# Antibody side chains against a Pcc1-like subunit

How do you grip a surface where greasy side chains sit among charged ones? Covering the nonpolar parts pays, but any polar group buried along the way needs a partner to replace its water. That is the problem posed by this largely helical site on the KEOPS complex Pcc1-like subunit from Methanomicrobium sp.

Target: MKITGEISTQHTHPECVAKALDTDNMPYMKTAVRENTVVFTIESEKIRSVVATTDDYLMNLKIAQDMCEIEKDKKTAEKDRKHN

Starting antibody Fv: VH: EVQLVQSGAEVKKPGESLRISCKGSGYIFKYYFISWVRQMPGKGLEWMGRIIAATGGTNYSPSFQGHVTLSADKSISTAYLQWSSLKASDTAIYYCARHNFQRKSGEYSWGQGTLVTVSS VL: DIQMTQSPSSLSASVGDRVTITCRASQSIYNYLNWYQQKPGKAPKLLIYAASNLQSGVPSRFSGRLSGTDFTLTISSLQPEDFATYYCQQLFERPWTFGQGTKVEIK

Folding the sequences together gives this model.
Amino acid sequence: MKITGEISTQHTHPECVAKALDTDNMPYMKTAVRENTVVFTIESEKIRSVVATTDDYLMNLKIAQDMCEIEKDKKTAEKDRKHN
Amino acid sequence: EVQLVQSGAEVKKPGESLRISCKGSGYIFKYYFISWVRQMPGKGLEWMGRIIAATGGTNYSPSFQGHVTLSADKSISTAYLQWSSLKASDTAIYYCARHNFQRKSGEYSWGQGTLVTVSS
Amino acid sequence: DIQMTQSPSSLSASVGDRVTITCRASQSIYNYLNWYQQKPGKAPKLLIYAASNLQSGVPSRFSGRLSGTDFTLTISSLQPEDFATYYCQQLFERPWTFGQGTKVEIK
Repeated sequence: MKITGEISTQHTHPECVAKALDTDNMPYMKTAVRENTVVFTIESEKIRSVVATTDDYLMNLKIAQDMCEIEKDKKTAEKDRKHN
Repeated sequence: EVQLVQSGAEVKKPGESLRISCKGSGYIFKYYFISWVRQMPGKGLEWMGRIIAATGGTNYSPSFQGHVTLSADKSISTAYLQWSSLKASDTAIYYCARHNFQRKSGEYSWGQGTLVTVSS
Repeated sequence: DIQMTQSPSSLSASVGDRVTITCRASQSIYNYLNWYQQKPGKAPKLLIYAASNLQSGVPSRFSGRLSGTDFTLTISSLQPEDFATYYCQQLFERPWTFGQGTKVEIK
């Protein structure tokens, strides 16, 4: 059995999110950025691996999204303070 | 400064329940994972599982699946390790470790450990 | 599950000696490996992350290297405070297993 999957999500800071996920060293998954979209793909012969990897990806995505929003907010606030 | 403060030593009998805690400070709790690590007397380190503080999602080592439960309370930055029925073989020191969701990060801190003794 | 085979189990060395500890992974884990130091009665302490990166505050006599599935921790000149047990841990695939440990004793 060969299983393939894809999850696409839209982000205001897609490059930040994709970089934070750092999936390059996982042999059966990839992440990519297309415009404002982060695309996750997975290919595996094991159902349990697909379920576990996808679950892990979605949890890390939540963290990465939150961190990338905070990082941009901090930079904007700091820039505004300097230009007062 | 990042600190993980674990609950105090426990002495229990087989069949009793127990919940031990790991309270974090000095960082944003929900952006990190908490792993639990067992060290039996005179033995090495064993990874038991981890909890994702942001979501409550858990993953267990097969050796501990069904024997322990991990949970967290974000409102007080605390992770828990729980047994519904202790065994004598659960006698060990239990560490919590806070680490970044990025696995190649150097953000990795340990609690002081909780000694659990299970004897008749 | 990925097995981490650590060697030696123990060693004795003199102050000033060069010490090398090895972990071998049962499959490729790229550089998803940490090294820890644990002194008696204390919690473990991170020394090296991502196979070769020295943690802040760790003396430069500690270094990590990898070649394929073989990982080494080197102490270039052993000091009295380096008496401890050292562990590797892979973080590539859950369960995130540890090596068995290497106890370093000072002669």

All structures and effects here are computed, not measured. Numbering runs sequentially along each chain, antibody residues are marked VH or VL, and each mutant is compared with the reference, meaning the best design so far.

## CDR-H3 and the CDR1 loops

At a quick pass, VH K104->E seems to hurt predicted binding. The lysine only grazes target N25, yet the mutant has no reliable pose. Repulsion from nearby target D22 and D24 is one possible reason.

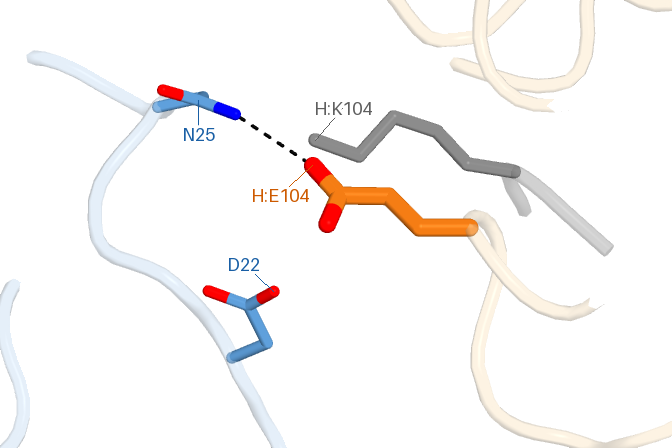
VH K104->E beside target D22 and N25, with the old side chain gray, the new one orange and target residues blue. In every panel, a dashed line is a polar contact in that particular model; the text follows the consensus of the predictions, so the two can differ.

In this binder, VH Y31->D with VL Y30->W and VL N31->F reduces predicted binding. VH Y31 lies against target D66, M67 and I70, VL Y30 brushes target P27, and VL N31 has no steady partner. An aspartate beside D66 looks unfavorable, but the mutant's placement is uncertain and the blame cannot be divided.

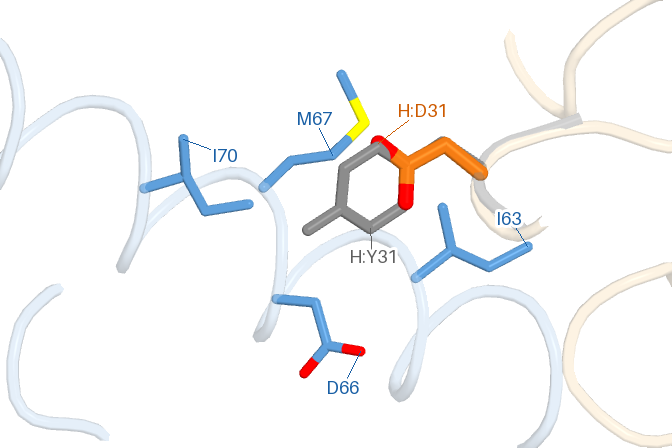
VH Y31->D laid onto the earlier design's pose, with target I63, D66, M67 and I70.

Here VH Y31->Q with VL Y30->F and VL F92->L lowers computed binding. Again no dependable pose emerges. Losing the rings of VH Y31 and of VL F92, which rests on target M26, could matter, though neither change is isolated.

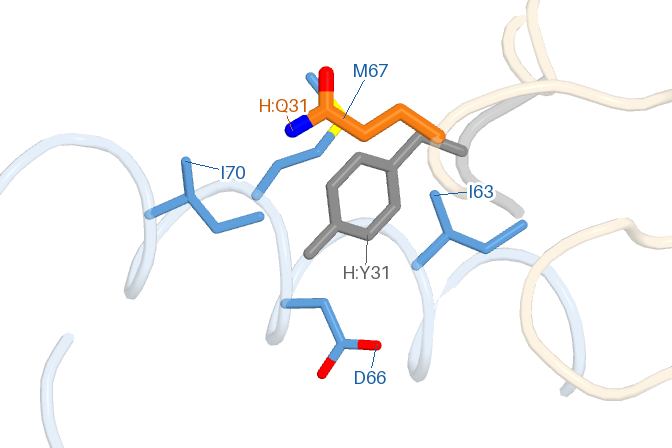
VH Y31->Q with target I63, D66, M67 and I70.

## The VH loops facing the helix around target I63

Predicted binding after VH A54->L is far better than that of the reference. Alanine hardly reaches target I63, whereas leucine lies against both I63 and K62, probably burying the isoleucine and the lysine's hydrocarbon stem. VH N59 also gains a hydrogen bond to target D55, and VH F33 and R103 reach target M59 and D24 respectively, although VH F101 leaves target M67. This mutant becomes the reference.

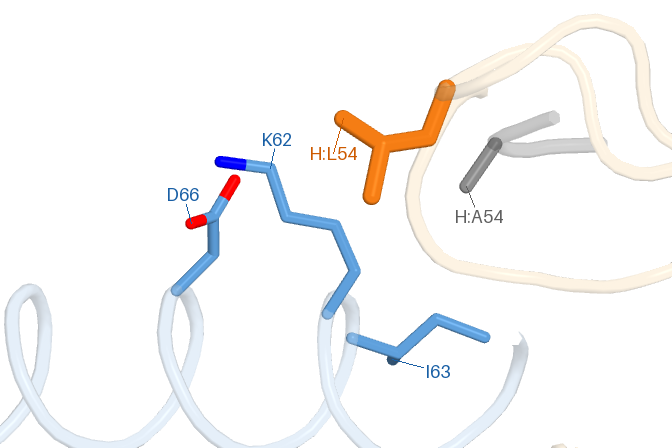
VH A54->L with target K62, I63 and D66.

With VH F33->Y, the binder is expected to bind more tightly. The ring stays on target M59 and I63, and the added hydroxyl hydrogen-bonds to target N60. The likely benefit is a polar partner gained with no packing sacrificed. The tyrosine joins VH L54 in the reference.

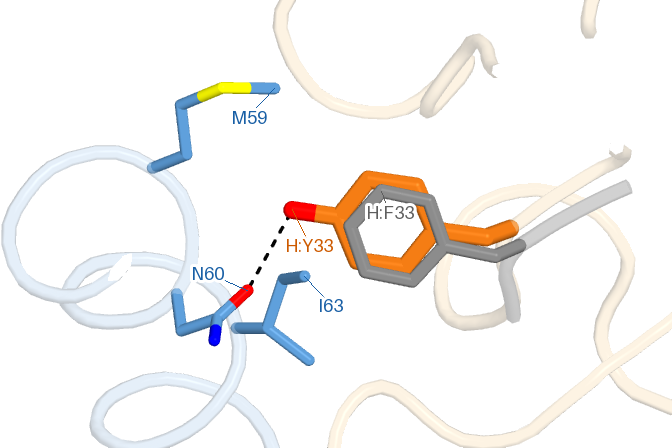
VH F33->Y with target M59, N60 and I63.

On a first look, VH Y31->W seems neutral for predicted binding. Like tyrosine, tryptophan covers target D66, M67 and I70 and hydrogen-bonds to D66. VH K30 gains a salt bridge to D66 while VL D1 loses one to target R48, perhaps an even trade. The reference stays.

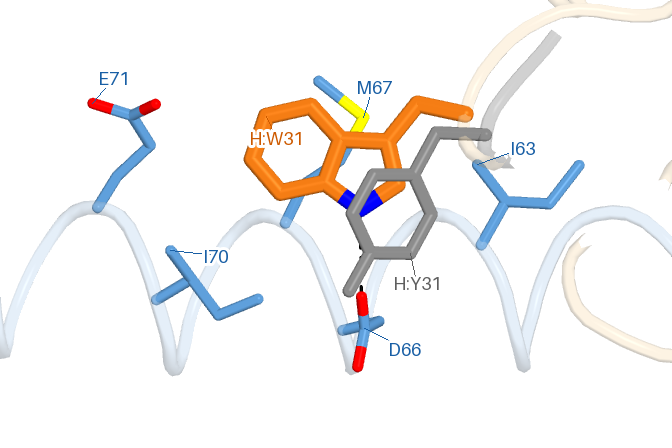
VH Y31->W with target I63, D66, M67, I70 and E71.

In this binder, VH Y31->L leaves computed binding about the same. Leucine keeps only target M67, giving up I70 and the hydrogen bond to D66, while VH Y32 and F101 move onto M67. That may compensate, and it suggests a ring is optional here.

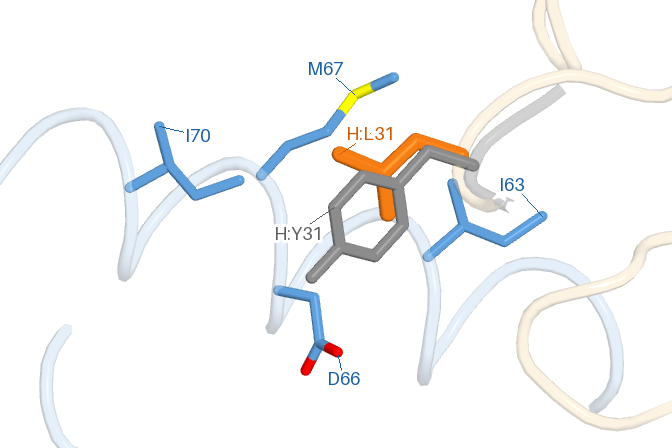
VH Y31->L with target I63, D66, M67 and I70.

## CDR-H3 and the aromatic residues of both chains

Here VH T58->A, H99->Y and Q102->S together lower predicted binding. VH 58 only skims target M59 and VH 99 has no steady contact, before or after. VH Q102 hydrogen-bonds to target T23 and the backbone of A20, and the shorter serine does neither. That is the most plausible cost, though it is not tested alone.

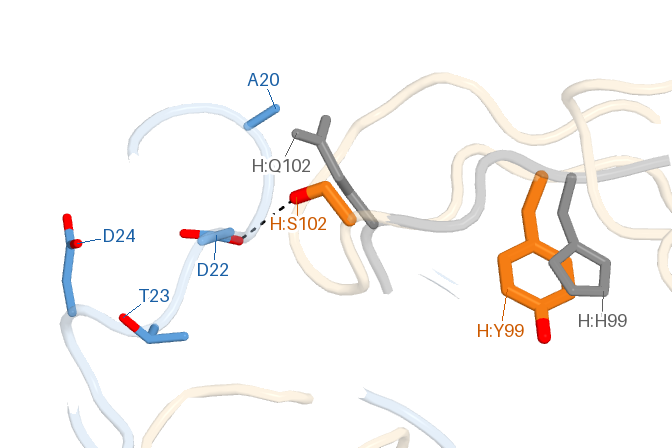
VH Q102->S and H99->Y with target A20, D22, T23 and D24.

Modelled binding after VH Y33->S with VL Y30->Q and VL Y32->W is far worse than the reference's. Serine loses the packing against target M59 and I63 and the hydrogen bond to N60. VL Q30 still meets target P27, and VL W32 keeps target M26 while trading a hydrogen bond to the N25 backbone for contact with D24. Losing the VH 33 ring is the main suspect, but the VL mutations may contribute.

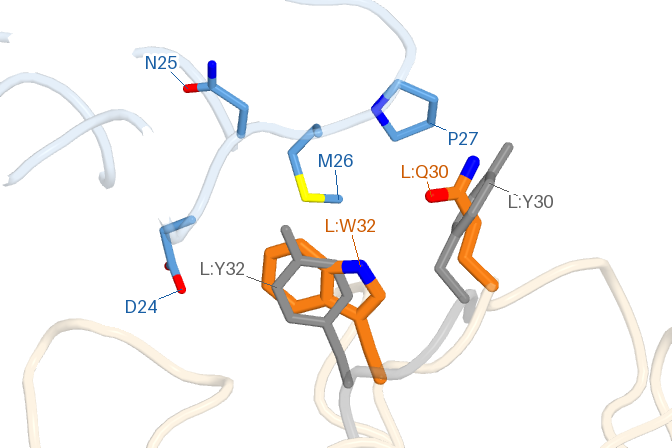
VL Y32->W and Y30->Q with target D24, N25, M26 and P27.

With VL F92->Y, the binder is expected to bind about as tightly. The ring stays on target M26 but leaves P27. Unlike the hydroxyl at VH 33, this one finds no hydrogen bond to the target, which may be why it adds nothing.

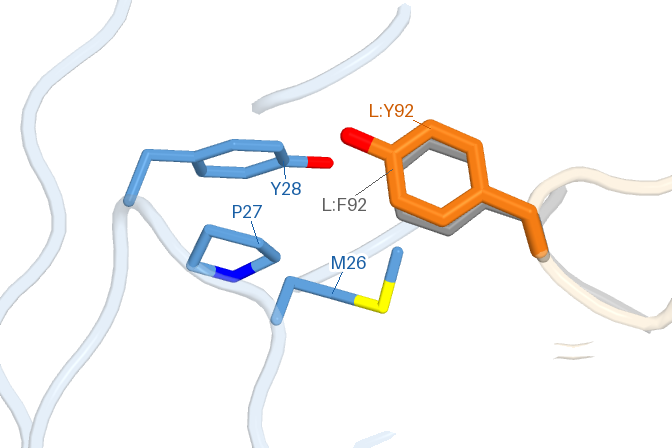
VL F92->Y with target M26, P27 and Y28.

At a quick pass, VH F101->W seems neutral for predicted binding. The larger ring keeps target A20, N60 and I63 and also reaches L21 and A64. There is evidently room for it, but the contacts do not explain the lack of gain.

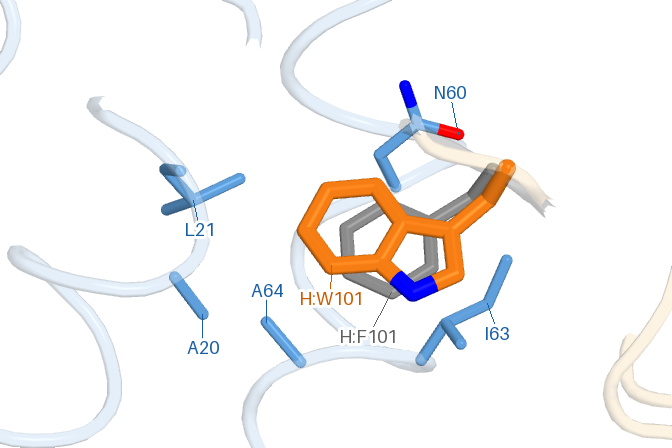
VH F101->W with target A20, L21, N60, I63 and A64.

In this binder, VL Y32->F does not appreciably alter computed binding. The hydrogen bond to the target N25 backbone goes, while the ring stays on M26 and picks up D24. That bond appears dispensable. The reference still carries just VH L54 and Y33 as mutations.

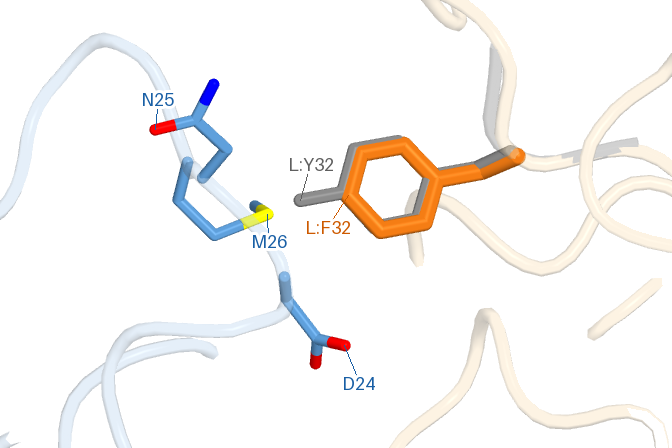
VL Y32->F with target D24, N25 and M26.

## CDR-H2 and its neighboring loops

Here VH I52->T lowers predicted binding. Isoleucine rests on target I63, whereas threonine contacts M59 instead, and VH Y31 loses its hydrogen bond to target D66. A smaller, more polar residue probably covers this greasy patch less well.

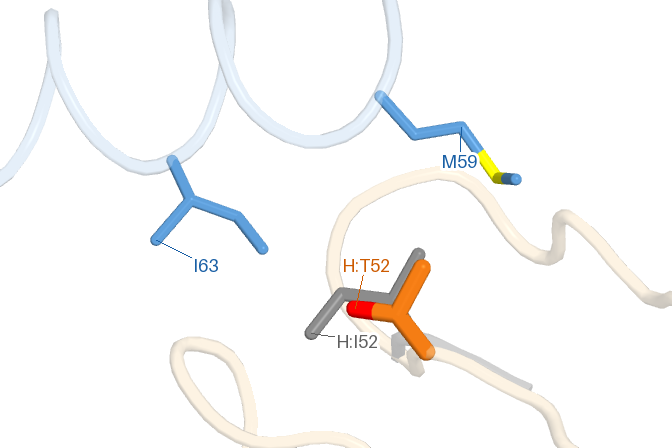
VH I52->T with target M59 and I63.

Computed binding after VH G57->T is worse than the reference's. Threonine turns a glancing contact with target M59 into real packing, but VH Y33 comes off target M59 and I63, and VH T55 off K62. The added bulk may displace more useful neighbors, or the loop may need glycine's flexibility.

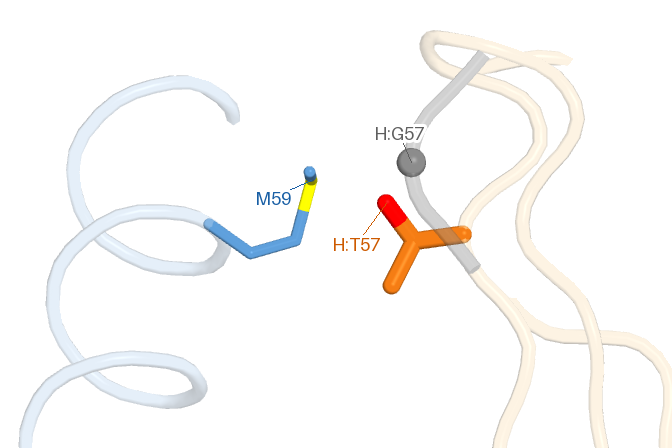
VH G57->T with target M59.

With VH L54->A, VH T58->A and VL L91->K, the binder is expected to bind less tightly. Alanine at VH 54 gives up target K62 and I63, VH 58 still only skims target M59, and neither residue at VL 91 has a steady target contact. The result fits the earlier single mutation at VH 54, though the other changes may add to it.

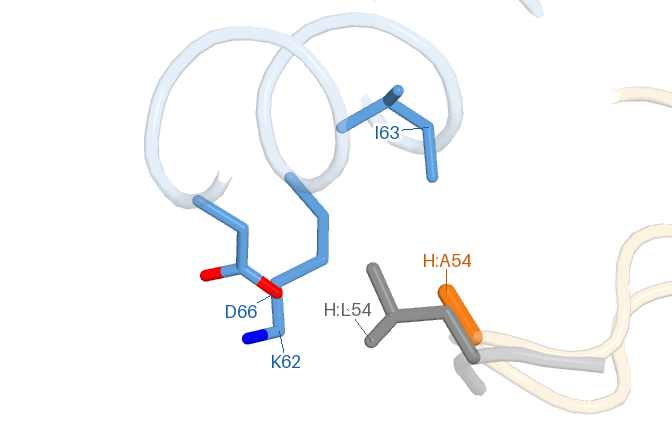
VH L54->A with target K62, I63 and D66.

On a first look, VH Y31->W with VL Y32->L and VL W96->F seems to help predicted binding. VH W31 keeps the tyrosine's contacts and adds target I63, while VH K30 and L54 both engage target D66. VL L32 drops the hydrogen bond to target N25 but stays on M26, where VL Y30 replaces VL F92. VL 96 has no steady target contact either way. Since VH Y31->W alone is neutral, the gain presumably needs one or both VL changes. This mutant becomes the reference.

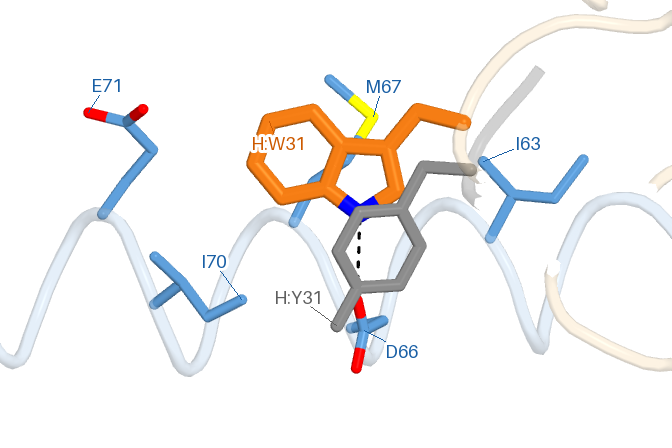
VH Y31->W with target I63, D66, M67, I70 and E71.

In this binder, VH L54->Q with VH Q102->Y and VL L32->Q sharply reduces predicted binding. VH Q54 hydrogen-bonds to target D66 but abandons K62 and I63, and VH K30 and W31 lose their polar links to D66. VH Y102 touches target A20 without the glutamine's hydrogen bonds, while VL Q32 stays on target M26. Both VH changes are plausible causes, and they cannot be separated here.

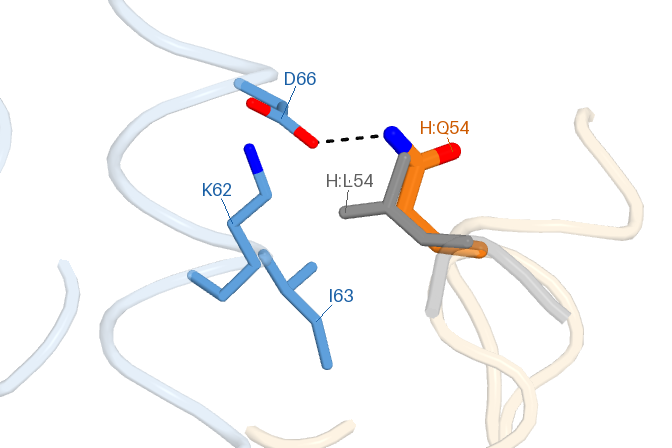
VH L54->Q with target K62, I63 and D66.

## What the target wants

The best design carries VH Y31->W, F33->Y and A54->L plus VL Y32->L and W96->F. It has a confidently modelled interface and is predicted to bind far better than the start.

Final design: VH: EVQLVQSGAEVKKPGESLRISCKGSGYIFKWYYISWVRQMPGKGLEWMGRIIALTGGTNYSPSFQGHVTLSADKSISTAYLQWSSLKASDTAIYYCARHNFQRKSGEYSWGQGTLVTVSS VL: DIQMTQSPSSLSASVGDRVTITCRASQSIYNLLNWYQQKPGKAPKLLIYAASNLQSGVPSRFSGRLSGTDFTLTISSLQPEDFATYYCQQLFERPFTFGQGTKVEIK

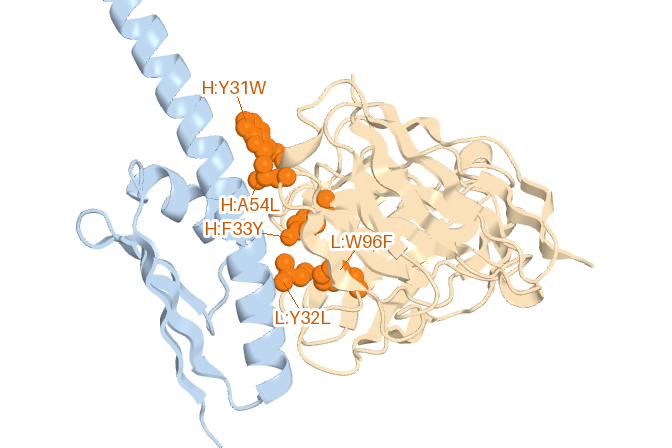
The final complex, with the target pale blue, the binder pale orange and side chains that differ from the start as orange spheres.

The predictions favor nonpolar cover around target I63: leucine at VH 54, isoleucine at VH 52, either phenylalanine or tryptophan at VH 101, and tyrosine at VH 33, whose hydroxyl also serves target N60. VH 31 accepts tyrosine, tryptophan or leucine against target M67. Near target M26, VL 32 and 92 tolerate some variation among hydrophobic side chains.

Around that core, the models favor keeping VH Q102 for its hydrogen bonds to target A20 and T23. They also pair VH K30 with target D66, VH R103 with D24, VH R50 with D56, and VL R94 with D55 and D56, though none of these basic residues is mutated here.

The predictions argue against glutamate at VH 104 and threonine at VH 52 or 57. Less directly, they discourage small or polar replacements at VH 31, 33 and 54. A new contact is not enough on its own, especially if it displaces packing on target M59 and I63.